# Minibinder design against a Lactococcus transcriptional regulator

Our target is a transcriptional regulator from Lactococcus.

Target sequence: MIKIYYNSSNHSSQKAIKWFEAKGLEVSIKKIKQISKEDLVYILFLSNNGFEDIYKRNVRIYFKKHMEKMDKMDFNDTVDFILKHTELLKTPILIDKNKLMIGFNAEEIRKFIPKNHRKYRE

Starting binder: SEKEMGELVVEYFGVSKKEVEDLIKRIKSVFGDPNPPKEAVEELIDILANIMKRNPDEAPIVINLLFYAGGGGSKSLMFYVLKRLKEEVFLN

The two are predicted to dock like this:
Amino acid sequence: MIKIYYNSSNHSSQKAIKWFEAKGLEVSIKKIKQISKEDLVYILFLSNNGFEDIYKRNVRIYFKKHMEKMDKMDFNDTVDFILKHTELLKTPILIDKNKLMIGFNAEEIRKFIPKNHRKYRE
Amino acid sequence: SEKEMGELVVEYFGVSKKEVEDLIKRIKSVFGDPNPPKEAVEELIDILANIMKRNPDEAPIVINLLFYAGGGGSKSLMFYVLKRLKEEVFLN
């Protein structure tokens, strides 16, 4: 099932949610603050550039003290810190099996459409 | 937790409890070493990739086991292993 981590005040998040509604695709919708450790780790696995891909633009300017702390942490502690400070993260974040999209991109979001829109069986 | 993820690996990938215990020891050995041998890193990658290929839809279970057992190690080593696993399992 497609999972969307969103922020309600974020226009890109709203666009992604409306896009799936318009396509009639079933999605699991959760606030970014509710992101699980397991999903965050899996998102990092799917990303091309690790932590850099998931942070908001200009994060080292607007969140300087947070970033300075995290630069000294191991992988576990960095993940735990992000879970407490989800304001660092871009939204929306979409995952479905091995497919990932961070932020809204009208061309990329199409990869979440199954090859046919028909019922999956059997 | 590490224990929970290990139990899920047994259940969803058809790996014995002993094989998972040995896998966890390998992860801790590699990520606990400040300069692990290249062979040890590549052997770990091969083992993890072969397990993941048995049930790729449940890949998050194996990735999270790796994280819980090895996440106290080097960030750069973790990302190298993660990148190699993604390549081996999903990108060919």

Every structure and binding effect we discuss is computed rather than measured.

## Asn64→Gln

We begin on binder helix 4, where Asn64 touches the target's Val41 and Glu38, hydrogen-bonding to the latter's backbone. By the model's reckoning, Asn64→Gln binds more weakly than the template, our best design so far. Glutamine keeps that bond but leaves Val41, and the binder's Asp57 and Tyr68 lose contacts too. The longer amide probably fits less snugly.

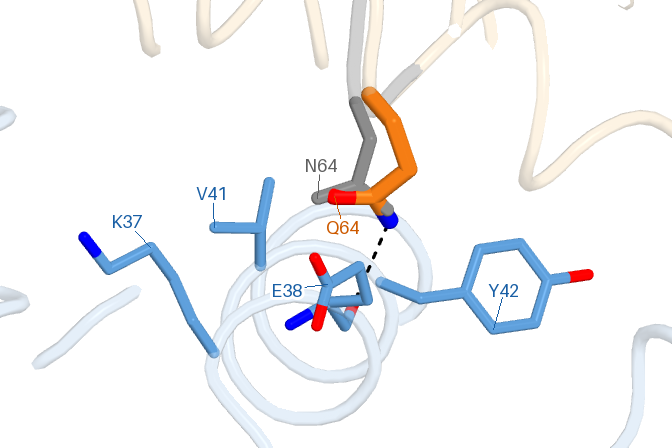
Asn64→Gln beside target Lys37, Glu38, Val41 and Tyr42, with the old side chain gray, the new orange and the target blue. The close-ups each come from a single predicted structure, whose polar contacts are dashed; the text goes by what most predictions agree on, which may be fewer bonds.

## Leu85→Tyr

Leu85, on helix 5, grazes target Phe45. Here is the prediction for Leu85→Tyr: binding is sharply down. Tyrosine lies against Phe45, but binder Asp57 loses its salt bridge to target Lys97. Perhaps the ring disturbs leucine's packing and shifts the binder.

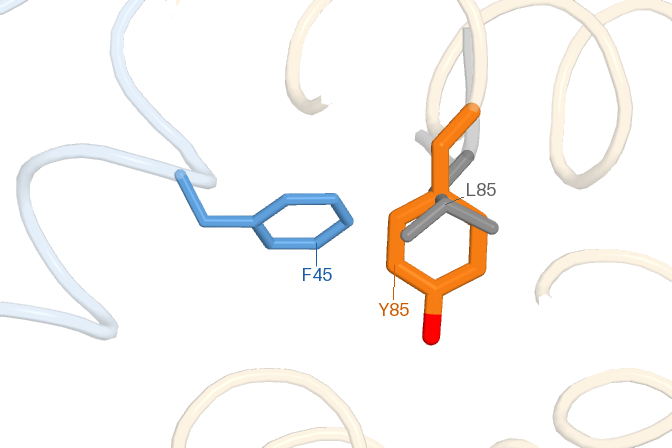
Leu85→Tyr beside target Phe45.

## Ile63→Glu + Tyr68→Phe + Phe90→Tyr

On the target, Ile63 touches Phe45, Tyr68 meets Lys37 and hydrogen-bonds to Glu38, and Phe90 touches Phe45 and Asn98. Given these replacements, the binder is predicted to bind far worse. The model cannot place it reliably. A charge against Phe45 is one suspect, though we cannot separate the three.

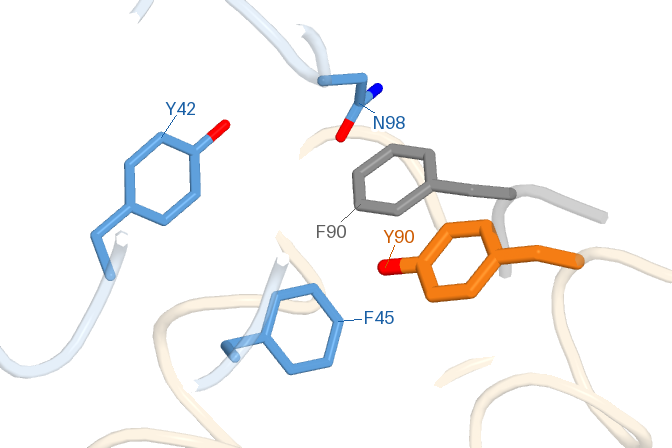
Phe90→Tyr with target Tyr42, Phe45 and Asn98.

## Ala59→Tyr

Ala59, on helix 4, brushes target Tyr42. Modelled in complex, the Ala59→Tyr mutant seems no different as a binder. The ring reaches target Tyr42 and Asn98, so there is apparently room here, but little to gain.

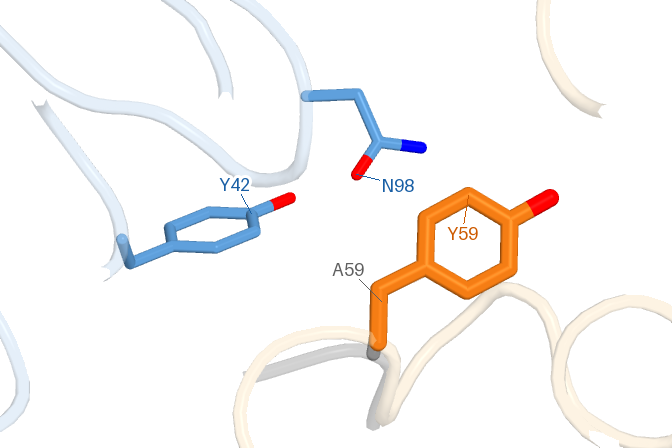
Ala59→Tyr between target Tyr42 and Asn98.

## Pro60→Ala + Gly71→Pro + Lys86→Arg

Pro60 rests on target Tyr42, and loop residue Gly71 makes backbone hydrogen bonds with target Phe75 and Asn76. Lys86 touches target Phe45 and Leu46, hydrogen-bonding to Asn48 and the Leu46 and Ser47 backbone. Incorporating these replacements is predicted to boost affinity, and this mutant becomes the template.

Ala60 stays on Tyr42, and Arg86 bonds to the Phe45 and Ser47 backbone. Pro71 only skims Asn76, while the backbone of binder Phe67 now bonds to it. Proline may stiffen the loop, and arginine suits backbone carbonyls, but we cannot credit any one replacement.

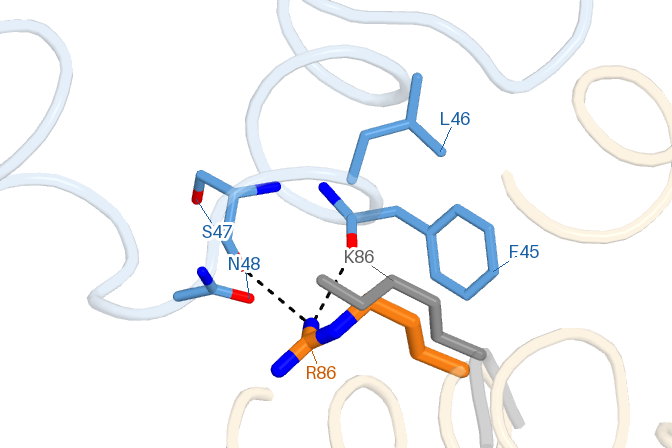
Lys86→Arg with target Phe45, Leu46, Ser47 and Asn48.

## Phe67→Tyr + Tyr68→Leu + Arg86→Val

Phe67 nestles among the target's Lys37, Val41, Phe75, Asn76 and Val79, Tyr68 holds its Lys37 and Glu38, and Arg86 grips its backbone. The model reckons this mutant a far weaker binder than the template. Tyr67 keeps the pocket and adds a hydrogen bond, but Leu68 disengages and Val86 retains only Phe45. Those losses plausibly outweigh the addition.

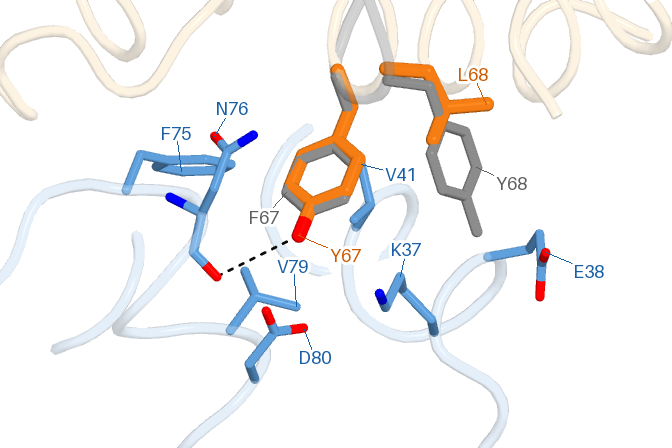
Phe67→Tyr and Tyr68→Leu with target Lys37, Glu38, Val41, Phe75, Asn76, Val79 and Asp80.

## Met52→Trp

Met52 reaches from helix 3 to target Phe45. The computed call for Met52→Trp is that binding falls steeply. Tryptophan still meets Phe45, and binder Ile63 and Leu85 gain contacts, so contacts don't explain this. The rigid ring may crowd a space that suits flexible methionine.

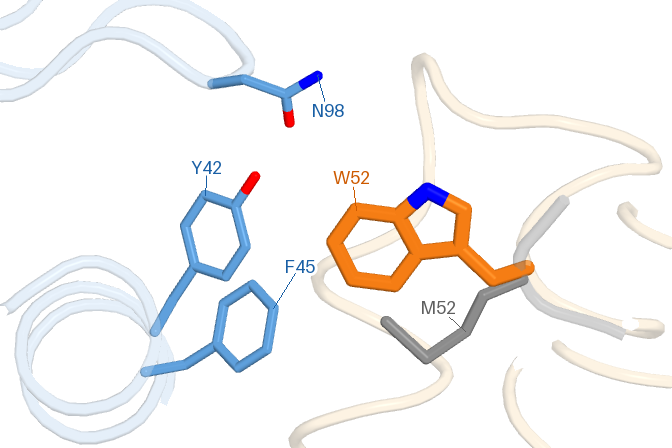
Met52→Trp near target Tyr42, Phe45 and Asn98.

## Leu85→Lys

We return to Leu85, at the fringe of target Phe45. If the binder is given lysine here, we expect much poorer binding. No dependable complex emerges. With both tyrosine and lysine faring badly, leucine may support the binder's own helical packing.

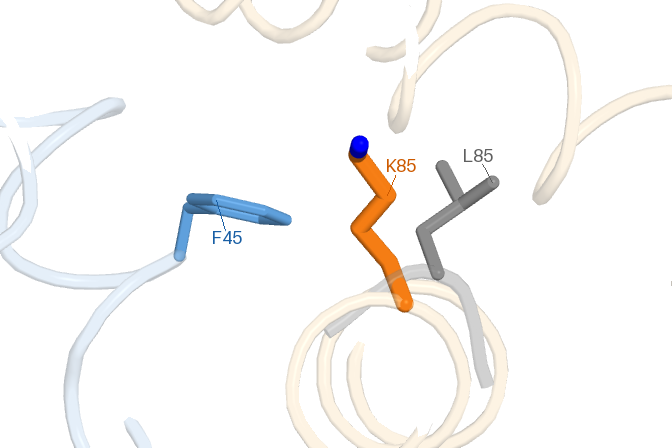
Leu85→Lys beside target Phe45.

## Phe67→Leu + Tyr68→Phe + Arg86→Ala

Again, Phe67 fills its pocket, Tyr68 bonds to target Glu38, and Arg86 bonds to the target's backbone. In the modelled complex, this mutant looks far weaker. Leu67 loses target Phe75, Asn76 and Val79, Phe68 lacks the hydroxyl for Glu38, and Ala86 keeps only Phe45. Any of these could contribute.

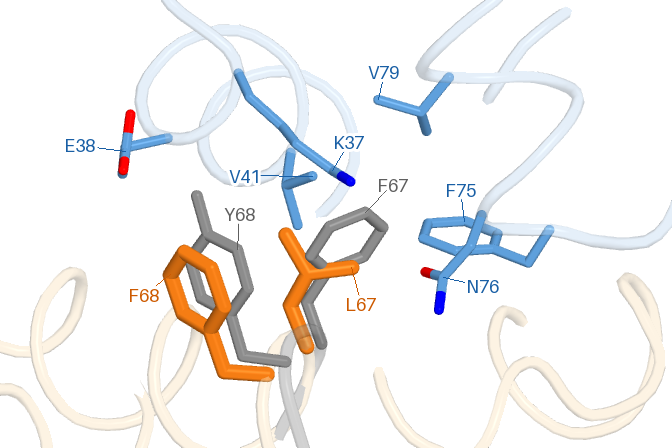
Phe67→Leu and Tyr68→Phe with target Lys37, Glu38, Val41, Phe75, Asn76 and Val79.

## Asp57→Glu + Phe67→Trp + Leu82→Met

Asp57, in a loop, pairs with target Lys97, Phe67 occupies its pocket, and Leu82 spans target Phe45 and Phe75. These replacements are expected to reduce affinity greatly. Met82 keeps both partners, but Glu57 loses the salt bridge and Trp67 misses target Val79. Keeping a charge or a ring is apparently not enough when its shape changes.

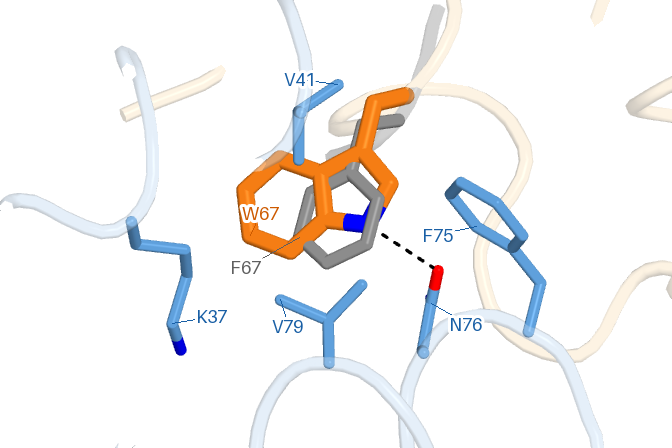
Phe67→Trp among target Lys37, Val41, Phe75, Asn76 and Val79.

## Asp57→Val + Lys75→Glu + Phe79→Ala

Besides the Asp57 salt bridge, this involves two helix 5 residues. Lys75 hydrogen-bonds to target Thr78 and the Met70 and Met73 backbone, while Phe79 covers target Gly50, Phe51 and Phe75. By the model's reckoning, the mutant binds far more weakly. Its position is uncertain, perhaps because a salt bridge, a hydrogen-bond donor and a large hydrophobic group disappear together.

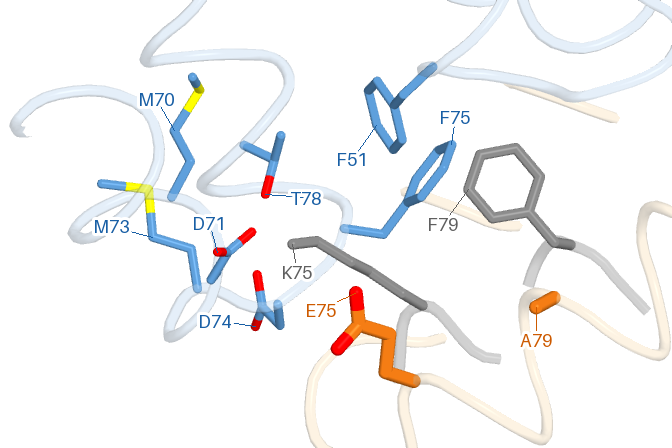
Lys75→Glu and Phe79→Ala with target Phe51, Met70, Asp71, Met73, Asp74, Phe75 and Thr78.

## Ile27→Val + Asp57→Thr + Tyr68→Leu

Ile27, on helix 2, makes no lasting contact with the target, while Asp57 holds target Lys97 and Tyr68 holds target Lys37 and Glu38. Our forecast here is that binding drops sharply. None of the new residues engages the target. The lost polar links are the likeliest cause, although valine could also loosen the fold.

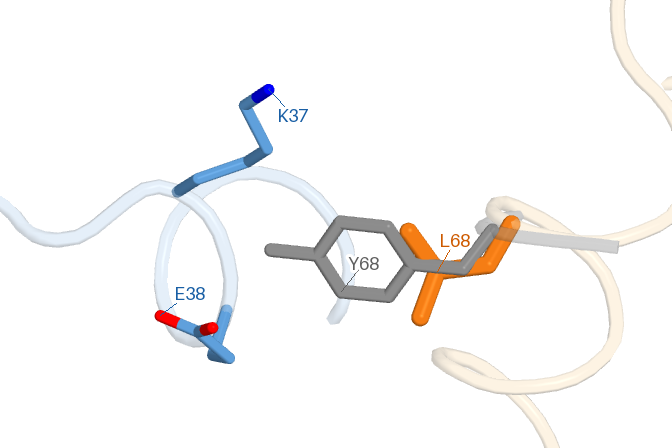
Tyr68→Leu near target Lys37 and Glu38.

## Tyr68→Arg

Now Tyr68 changes alone, with its ring against target Lys37 and a hydrogen bond to Glu38. Given arginine, the binder is predicted to bind worse. Arg68 forms a salt bridge with Glu38 but leaves Lys37, and binder Asn64 slips off target Val41. An exposed charge pair seemingly cannot replace the ring's packing.

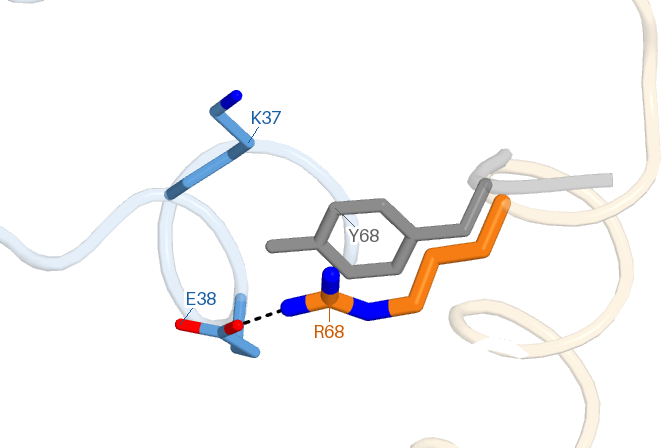
Tyr68→Arg beside target Lys37 and Glu38.

## Phe90→Asn

Phe90, near the binder's C-terminus, leans on target Phe45 and Asn98. As modelled, Phe90→Asn binds about as well as the template. Asparagine makes no lasting contact, but binder Leu91 takes over both partners, which probably compensates.

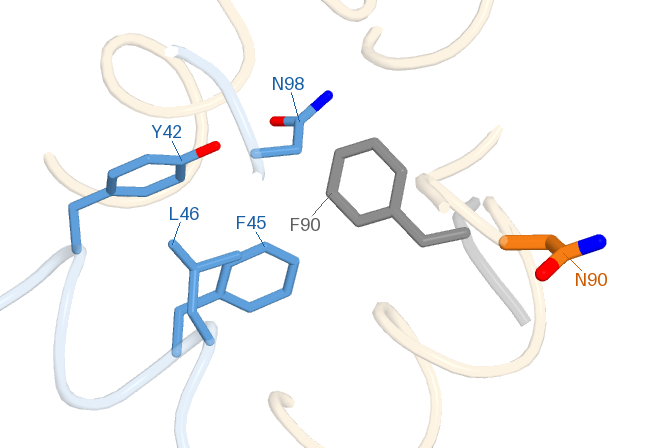
Phe90→Asn with target Tyr42, Phe45, Leu46 and Asn98.

## Gly70→Ser

Gly70, in the loop after helix 4, just reaches target Asn76. Incorporating Gly70→Ser is predicted to raise affinity, so we carry it into the template. Serine touches Asn76 just as lightly, leaving the gain unexplained by contacts. A small side chain may steady the loop.

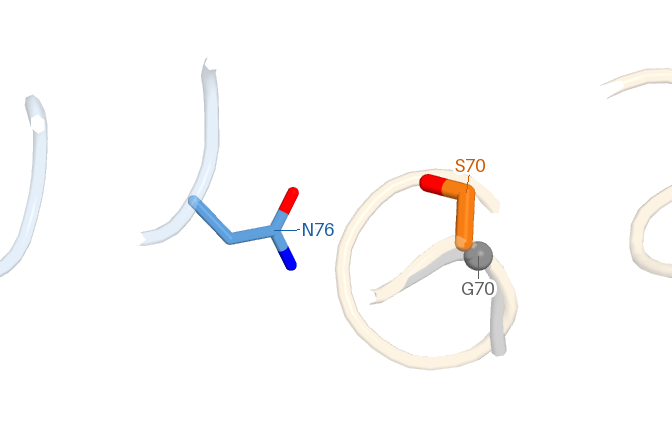
Gly70→Ser beside target Asn76.

## Phe90→His

We revisit Phe90, still against target Phe45 and Asn98. The model rates Phe90→His about as good a binder as the template. Histidine lets go and binder Leu91 again steps in, suggesting that either neighbor can cover this patch.

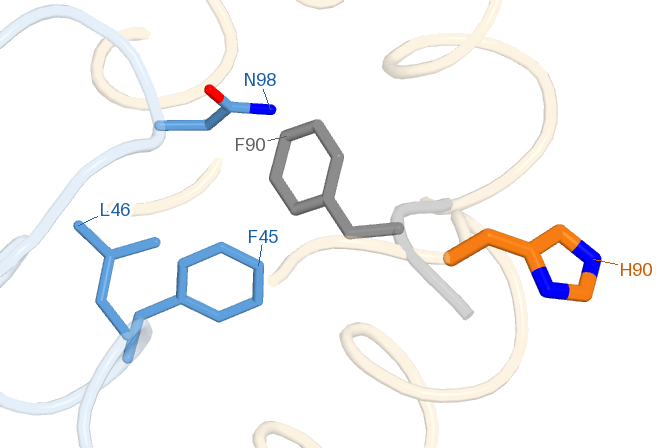
Phe90→His with target Phe45, Leu46 and Asn98.

## Ala60→Leu + Ile63→Met + Ser70→Tyr

Ala60 touches target Tyr42, Ile63 meets target Phe45, and Ser70 skims target Asn76. The prediction for this trio is that binding is far down. Leu60 keeps Tyr42, Met63 adds it, and Tyr70 engages target Phe75 and Asn76. However, binder Phe67 and Gly73 lose their backbone bonds to Asn76 and Phe75, so the combined bulk may displace the loop.

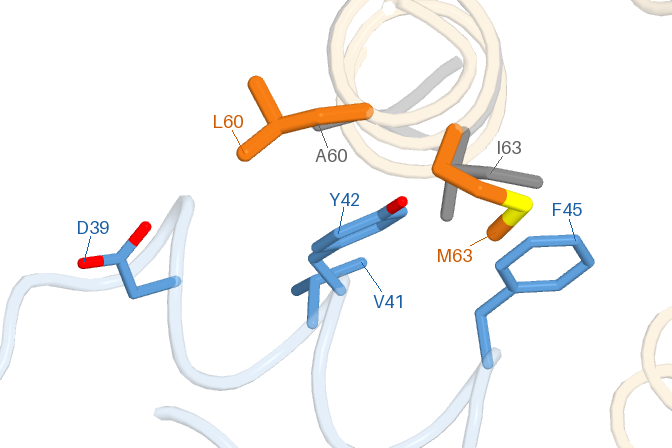
Ile63→Met and Ala60→Leu with target Asp39, Val41, Tyr42 and Phe45.

## Arg86→Tyr

Arg86 lies along target Phe45 and Leu46, bonding to the Phe45 and Ser47 backbone. With tyrosine instead, the binder is expected to bind about the same, so arginine stays. The ring keeps the packing without the hydrogen bonds, suggesting that covering this surface can suffice.

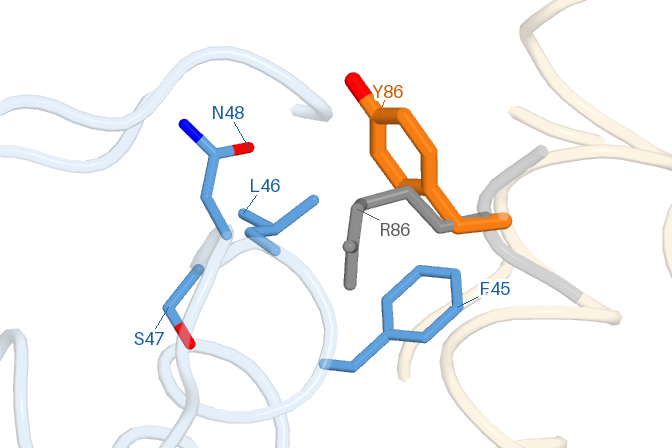
Arg86→Tyr with target Phe45, Leu46, Ser47 and Asn48.

## What this target wants

Our best design carries Pro60→Ala + Gly70→Ser + Gly71→Pro + Lys86→Arg and is predicted to bind far better than the start, in a confidently modelled complex.

Final binder: SEKEMGELVVEYFGVSKKEVEDLIKRIKSVFGDPNPPKEAVEELIDILANIMKRNPDEAAIVINLLFYASPGGSKSLMFYVLKRLREEVFLN

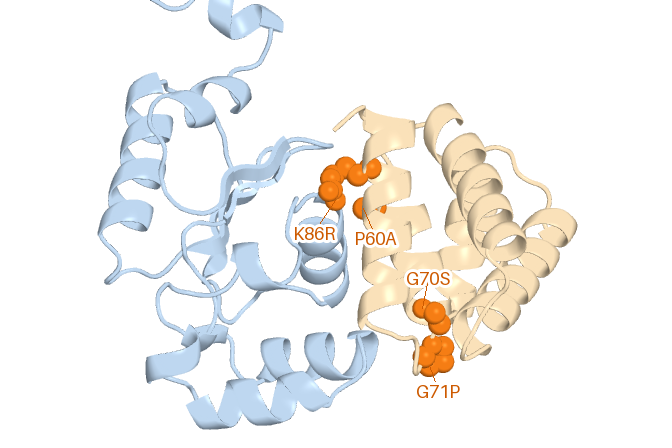
The final complex, with the target pale blue, the binder pale orange and the replaced side chains as orange spheres.

The predictions favor hydrophobic cover for two target rings: binder Met52, Ile63 and Leu82 around Phe45, and binder Phe67, Met78 and Phe79 around Phe75. Around these they favor well-fitted polar links, with Asn64 and Tyr68 at target Glu38, Asp57 at target Lys97, and Lys75 at target Thr78 and the nearby backbone. Several of these positions change only in combination or not at all, so their individual weight is uncertain.

Elsewhere on the binder, the model favors serine and proline at 70 and 71, and a large side chain, arginine or tyrosine, at 86. Position 59 accepts tyrosine, and 90 accepts polar residues with Leu91 nearby. It disfavors tryptophan at 52, glutamine at 64, arginine at 68, and tyrosine or lysine at 85. Above all, it favors preserving the existing fit over adding bulk for extra contacts.